Scientist: This site mixes exposed strand backbone, hydrophobic side chains and charged groups. How does a nanobody satisfy the polar atoms while covering the greasy ones? The target is an AdoMet activation domain-containing protein from an Ignavibacteriales bacterium.

Target sequence: MDSIISLKQSILKDFQIDYNDCSINENKIIELLGYNDDTVPETVEESVKYILNELPGKVKLHSGYKIFNPRKVILDNNKFIIDNRLFNCGKIIYSSLKKSESISFLVASIGKEIENWSRHFMDNNEMLKGYLIDKIASELVEQLADKTEKFLEDDLEEIELKATNRYSPGYCGWSVSDQQNLFSLLPSMFCGVSVNSDSLMTPIKSVSAVIGVGKQVEKKDYQCSICDIDFCYKRERNA

Starting nanobody: DVQLVESGGGLVQPGGSLRLSCAASESNFSSYNMAWYRQGPGEQRELVAVISPNGETGYADSVKGRFTISRDNAKNMVYLLMSNLRPEDTAVYYCNRDSNGPWGQGTQVTVSS

Here is the predicted structure of the unmutated complex.
Amino acid sequence: MDSIISLKQSILKDFQIDYNDCSINENKIIELLGYNDDTVPETVEESVKYILNELPGKVKLHSGYKIFNPRKVILDNNKFIIDNRLFNCGKIIYSSLKKSESISFLVASIGKEIENWSRHFMDNNEMLKGYLIDKIASELVEQLADKTEKFLEDDLEEIELKATNRYSPGYCGWSVSDQQNLFSLLPSMFCGVSVNSDSLMTPIKSVSAVIGVGKQVEKKDYQCSICDIDFCYKRERNA
Amino acid sequence: DVQLVESGGGLVQPGGSLRLSCAASESNFSSYNMAWYRQGPGEQRELVAVISPNGETGYADSVKGRFTISRDNAKNMVYLLMSNLRPEDTAVYYCNRDSNGPWGQGTQVTVSS
Repeated sequence: MDSIISLKQSILKDFQIDYNDCSINENKIIELLGYNDDTVPETVEESVKYILNELPGKVKLHSGYKIFNPRKVILDNNKFIIDNRLFNCGKIIYSSLKKSESISFLVASIGKEIENWSRHFMDNNEMLKGYLIDKIASELVEQLADKTEKFLEDDLEEIELKATNRYSPGYCGWSVSDQQNLFSLLPSMFCGVSVNSDSLMTPIKSVSAVIGVGKQVEKKDYQCSICDIDFCYKRERNA
Repeated sequence: DVQLVESGGGLVQPGGSLRLSCAASESNFSSYNMAWYRQGPGEQRELVAVISPNGETGYADSVKGRFTISRDNAKNMVYLLMSNLRPEDTAVYYCNRDSNGPWGQGTQVTVSS
């Protein structure tokens, strides 16, 4: 792909990802739950095995990204602007984005069936399975986002551009209300995702994020020590 | 139906100043972000400045410190004060509420000695 031609226009890609390309397994889940190998209750281990065996039939892995035409993007004063949409991302996120030449949006979803599956177990007094499905689903959508981010980075590398870390509305002091603006710049139901009046995504196990794009940007370790959020999934996942 | 009329362009020497105006006919103008774009000869249209209903602003790097966007919600007006103009600022300037169009005629700014 010719980078000059592609960056003169917005680039939009979406994918349906094969579940078998994800690296979710029993050991990963046991570790995420905080158990040592010798301390895992048999009921937890059996439930994880059951869930992982059924999981492929409960998910649809959709993801994608949009890279905006740099001529429609402004980075200024702790915000970024795409066309006439202002995103008040705040100082922490802006410091990571400020050298960008453009912005990319990333969306990932694993579908709605998995949340119904978790609810089914909760409603039938099988709280452990419901809880485990929820935790496994959260890890899976993050793995899908990681994989999609890698696809973006590979495309950018071909045109000698780099990417920042990804950042989401609702994190690091950034209002979740900007999620409305984010999805207003994407096709309707992009990757099967919609946003309700409370700025929450449907399906629930979905990710939306922004990524700075440019020649002088870089990935950094997340600076969780200056983030106001007491419980941050990125802090725990990346420790 | 939004009608946006740009005016105030002209020929100016390098280092000079111009004030562009954008008149909007829509009564709910005060609820929209407003933006200035420009398109130079043989170039794609590019975003120059944005102003929100409550006066938050943003500027392209190429114009920071030289251009000032403002609005008068009572008059349904948006302005672009351009100072210390350079030849590379030569373009047709457009204002817009909606990034999908429609676009008006614009106003030509030419910076030449």

Colleague: The structures and outcomes here are all computed, with effects judged at the interface rather than measured. Numbering runs sequentially along each chain, with no antibody scheme.

Scientist: The first step is Arg97 to Val in the binder's CDR3, where the arginine's backbone hydrogen-bonds to target Asn84. Does that raise, lower or preserve binding?

Colleague: It raises predicted binding greatly, and Val97 is kept. The backbone bond remains, so the contacts don't explain the gain. Perhaps a compact, branched side chain supports this backbone better than a long, charged one.

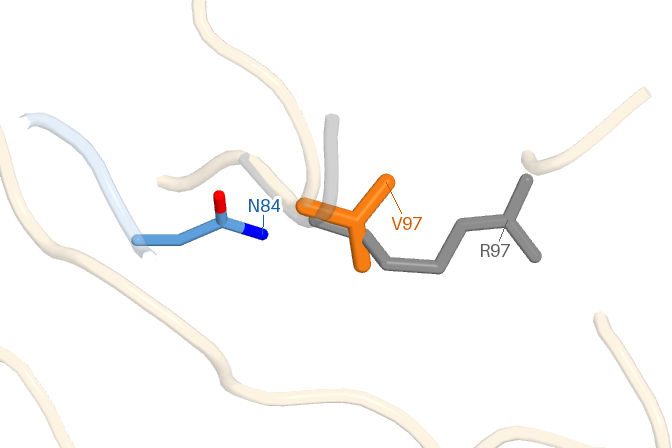
Binder Arg97 to Val beside target Asn84, with the old side chain gray, the new one orange and target residues blue. In every panel, a dashed line is a polar contact in that particular model; the discussion ignores those that don't recur across predictions.

Scientist: Binder Val50, in CDR2, rests against target Ile81 and Leu86. Is the Val50 to Ala version a better binder than the best design so far?

Colleague: No, it is predicted to be poorer, so valine stays. Alanine still touches Ile81 but no longer reaches Leu86, probably leaving this hydrophobic patch underfilled.

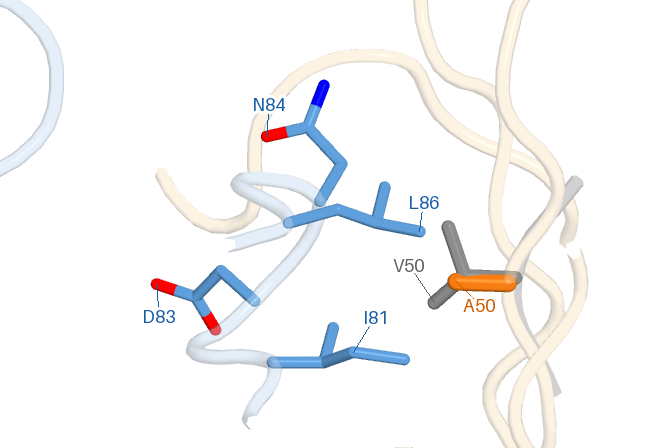
Binder Val50 to Ala, with target Ile81, Asp83, Asn84 and Leu86.

Scientist: Also in CDR2, the backbone of Thr57 hydrogen-bonds to target Lys79. Does Thr57 to Tyr gain or lose affinity?

Colleague: It gains predicted affinity and is carried forward. The backbone bond goes to target Asn77 here, though later models of this design return it to Lys79, so that switch is a doubtful explanation. The ring may help, but it shows no steady contact of its own.

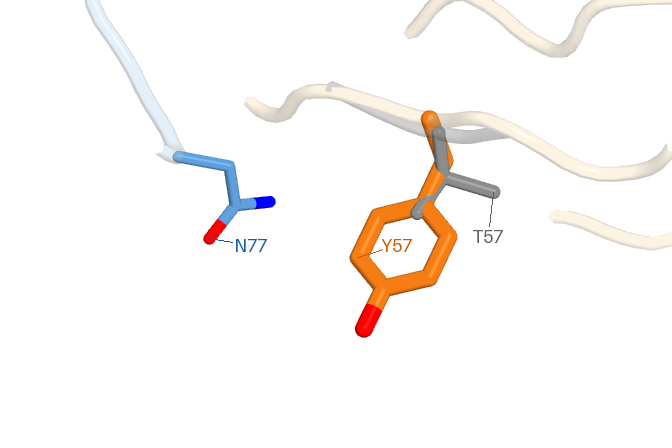
Binder Thr57 to Tyr, with target Asn77.

Scientist: Asn100, in the binder's CDR3, has no consistent contact with the target. How does Asn100 to Asp rank against the best design so far?

Colleague: Above it in predicted binding, so Asp100 is adopted. It makes no consistent contact either. Target Lys72 lies nearby, and attraction between opposite charges at a distance is a plausible reason.

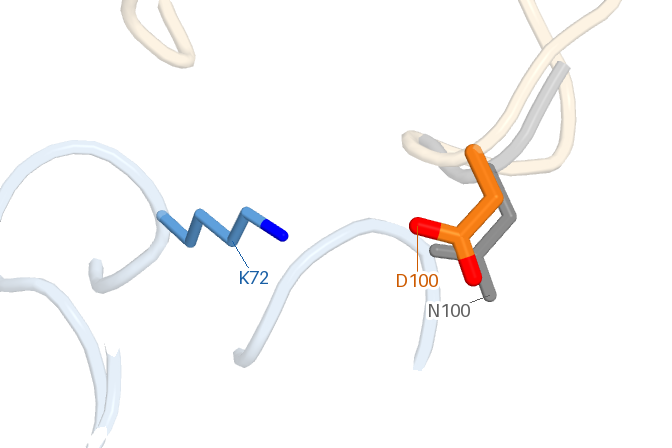
Binder Asn100 to Asp, with target Lys72.

Scientist: Take that aspartate, with no lasting partner on the target. Does the substitution Asp100 to Gly favor or disfavor binding?

Colleague: The prediction strongly disfavors it, and aspartate stays. Glycine forms no lasting contact, and binder Tyr57 loses its backbone bond to target Lys79. Removing the charge while making the loop more flexible may unsettle the wider interface.

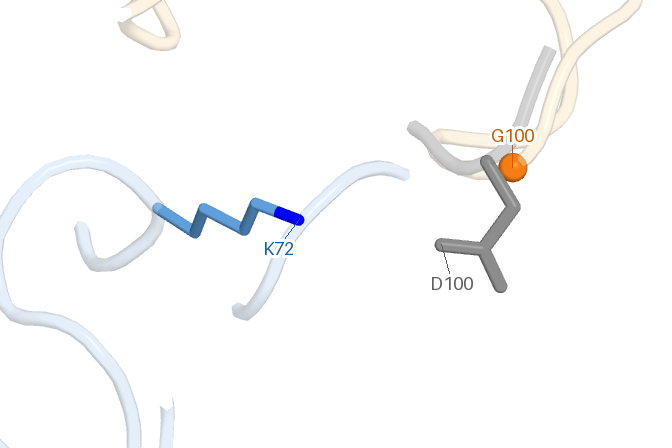
Binder Asp100 to Gly, with target Lys72.

Scientist: In CDR1, Asn33 hydrogen-bonds to the backbone of target Asn84 and lies against both Asn84 and Leu86. What does Asn33 to Gln do to binding?

Colleague: It lowers predicted binding sharply, so Asn33 remains. Glutamine still touches Asn84, bonding to it through its own backbone, and also bonds to Leu86's backbone. But neither it nor binder Val50 now packs against Leu86, and Val50 meets Asn84 instead. The extra methylene seems to disrupt a close fit.

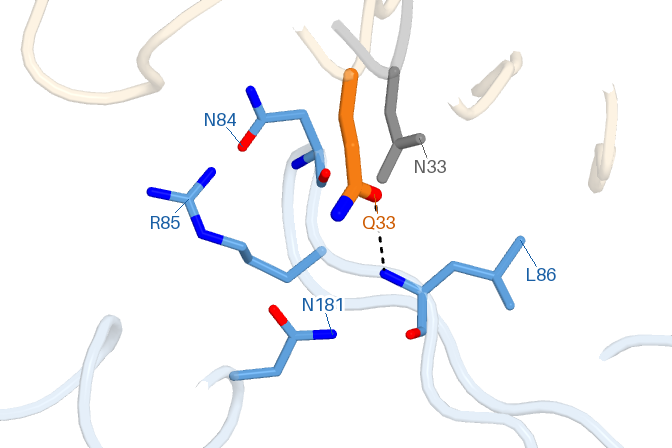
Binder Asn33 to Gln, with target Asn84, Arg85, Leu86 and Asn181.

Scientist: Ser99, in CDR3, touches and hydrogen-bonds to target Asp83. Does Ser99 to Lys make a better binder?

Colleague: No, they are predicted to be about on par, and serine is retained. Lysine lies against target Asp83 and Leu185, but loses the hydrogen bond and forms no salt bridge. The added packing may offset the lost bond.

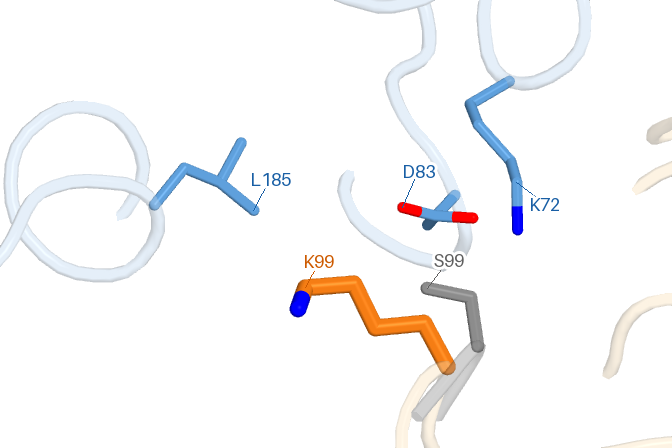
Binder Ser99 to Lys, with target Lys72, Asp83 and Leu185.

Scientist: Back to binder Asp100, which has no regular target contact. Is affinity gained or lost with Asp100 to Gln?

Colleague: Lost, in the prediction, so Asp100 stays. Glutamine finds no regular partner, although framework Lys64 picks up a bond to the backbone of target Leu75. Asparagine, glycine and glutamine all trail aspartate, which suggests the negative charge matters.

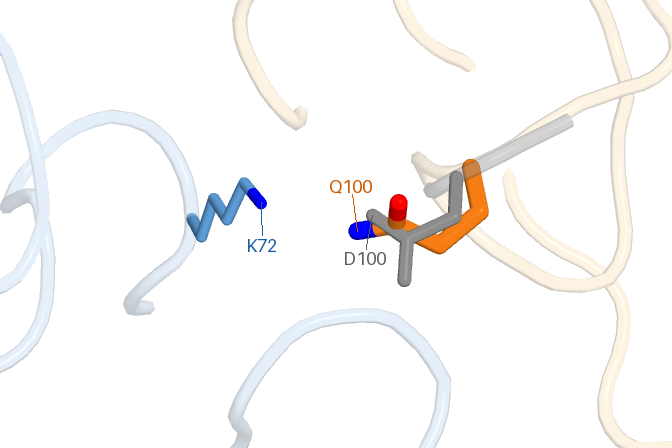
Binder Asp100 to Gln, with target Lys72.

Scientist: Where does Asn33 to Ala rank, given that the binder's asparagine bonds to the backbone of target Asn84 and contacts Leu86?

Colleague: Below the best design so far in predicted binding, so it is set aside. Alanine touches Asn84 and bonds to it through its own backbone, while framework Gln44 gains a bond to target Arg71. But alanine has no amide and falls short of Leu86, which likely explains the loss.

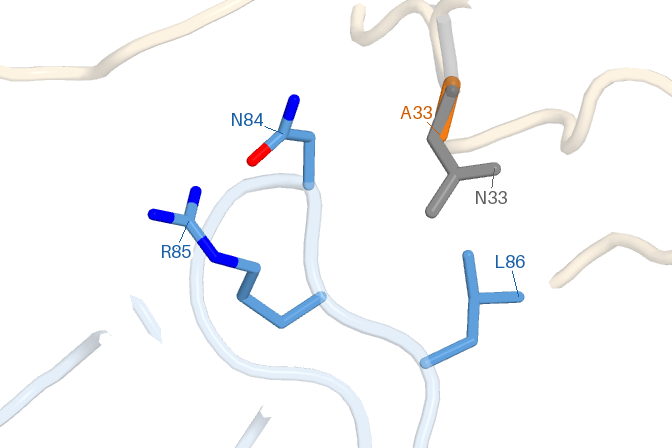
Binder Asn33 to Ala, with target Asn84, Arg85 and Leu86.

Scientist: Binder Tyr57 bonds through its backbone to target Lys79. Is Tyr57 to Ile favorable for binding?

Colleague: It is predicted to be unfavorable, and tyrosine stays. The backbone bond survives, so the contacts offer no explanation. Hydrophobic character alone apparently cannot replace tyrosine.

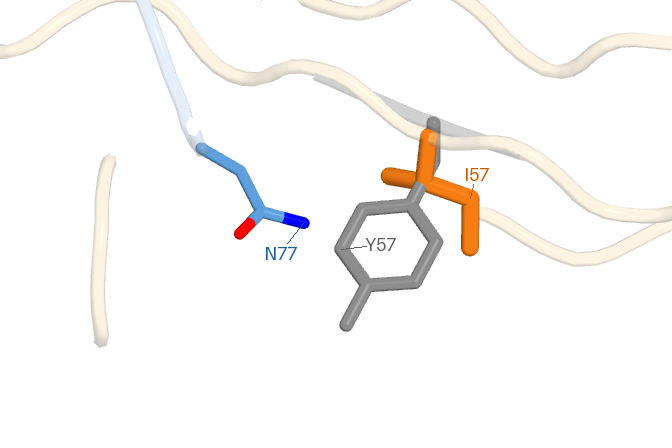
Binder Tyr57 to Ile, with target Asn77.

Scientist: Consider Tyr57 to Thr, which restores the starting residue at that same backbone contact with target Lys79. Does binding rise, fall or hold?

Colleague: Predicted binding falls, so Tyr57 is kept. Threonine makes the same bond. Both it and isoleucine branch at the beta carbon and lack a ring, so this position may prefer tyrosine's shape.

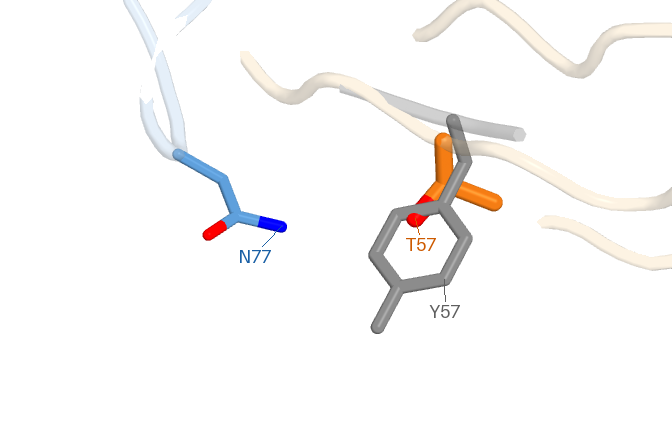
Binder Tyr57 to Thr, with target Asn77.

Scientist: The backbone of binder Val97 bonds to target Asn84. Is the Val97 to Ile version the better binder?

Colleague: No, the two are roughly equal in the prediction, and valine remains. Isoleucine keeps the bond and adds no contact. That fits the idea that a branched, nonpolar side chain suffices here, with room for an extra carbon.

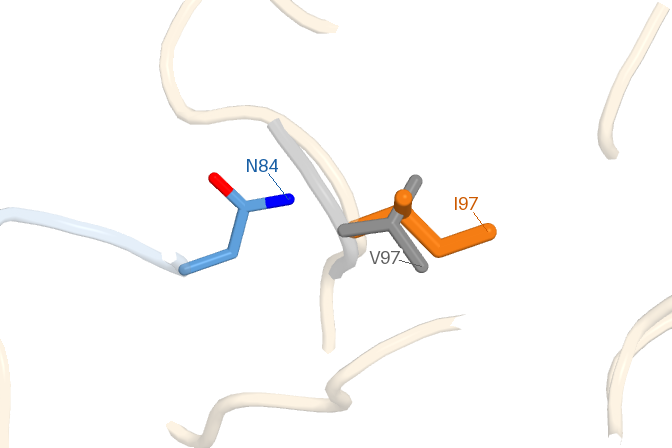
Binder Val97 to Ile, with target Asn84.

Scientist: What about Asn33 to Tyr, replacing the binder residue that sits against target Asn84 and Leu86? Does it gain or lose affinity?

Colleague: It loses a great deal of predicted affinity, and asparagine stays. No reliable bound arrangement emerges, so its contacts can't be described. The ring is probably too bulky, since the larger replacements both fare worse here than alanine.

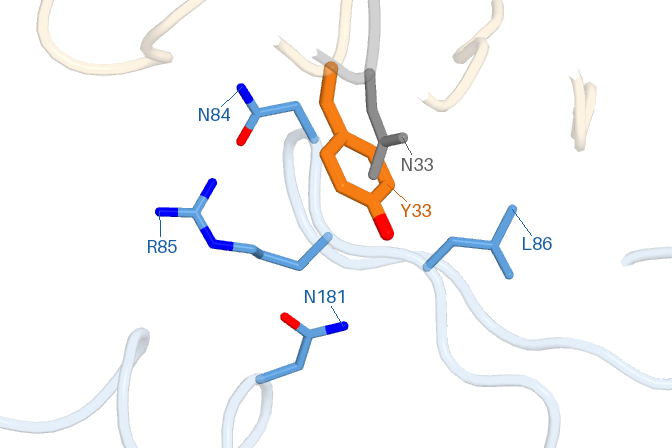
Binder Asn33 to Tyr, with target Asn84, Arg85, Leu86 and Asn181.

Scientist: Ser31, in the binder's CDR1, makes no stable contact with the target. How should Ser31 to Thr be ranked?

Colleague: About level with the best design so far in predicted binding, so serine is retained. Threonine makes no stable contact either, and its extra methyl presumably lies clear of the interface. Binder Lys64 gains a bond to the backbone of target Leu75, without evident benefit.

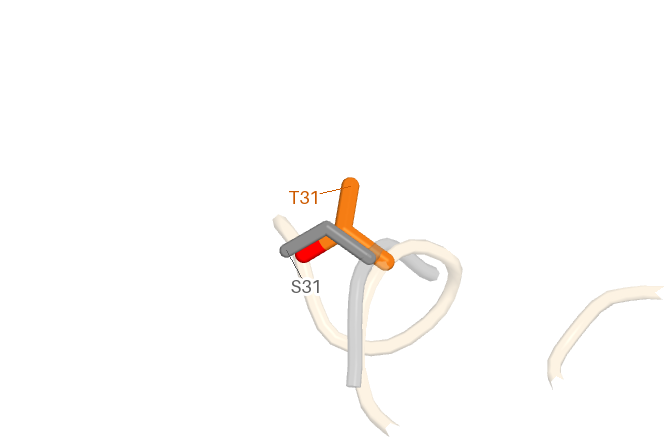
Binder Ser31 to Thr, with no target residue close enough to be drawn.

Scientist: Which design is best overall?

Colleague: The one combining Arg97 to Val, Thr57 to Tyr and Asn100 to Asp. It is predicted to bind far better than the start, with a confidently modelled interface.

Its sequence: DVQLVESGGGLVQPGGSLRLSCAASESNFSSYNMAWYRQGPGEQRELVAVISPNGEYGYADSVKGRFTISRDNAKNMVYLLMSNLRPEDTAVYYCNVDSDGPWGQGTQVTVSS

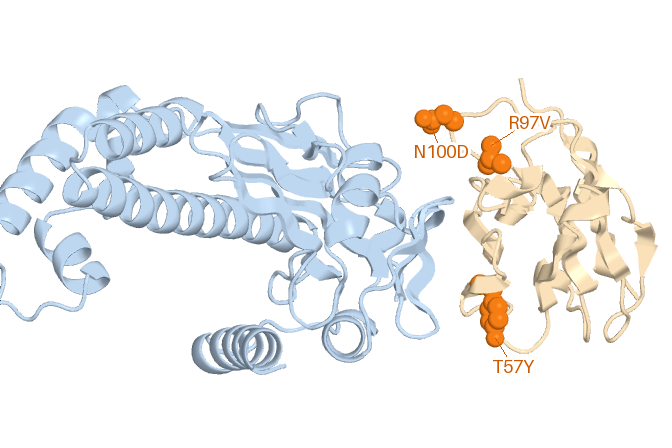
The whole final complex, with the target pale blue, the binder pale orange and the side chains that differ from the start as orange spheres.

Scientist: So what does this target want from a binder?

Colleague: The predictions favor backbone hydrogen bonds from binder positions 47, 57, 59 and 97 to target Arg71, Lys79, Asp76 and Asn84, respectively. Framework side chains contribute too, though no step varies them: Leu47 and Ala60 cover target Ile74, Tyr37 bonds to Asp83, and Lys64 forms a salt bridge with Asp76.

Around target Ile81, Asn84 and Leu86, the predictions favor a close fit, with a short amide at binder position 33 and valine's hydrophobic bulk at 50. They also favor tyrosine at 57, valine or isoleucine at 97, and aspartate at 100, although direct contacts don't explain those three preferences. Positions 31 and 99 tolerate the substitutions tried. They disfavor shrinking 50, enlarging or trimming 33, isoleucine or threonine at 57, arginine at 97, and neutral residues at 100, especially glycine.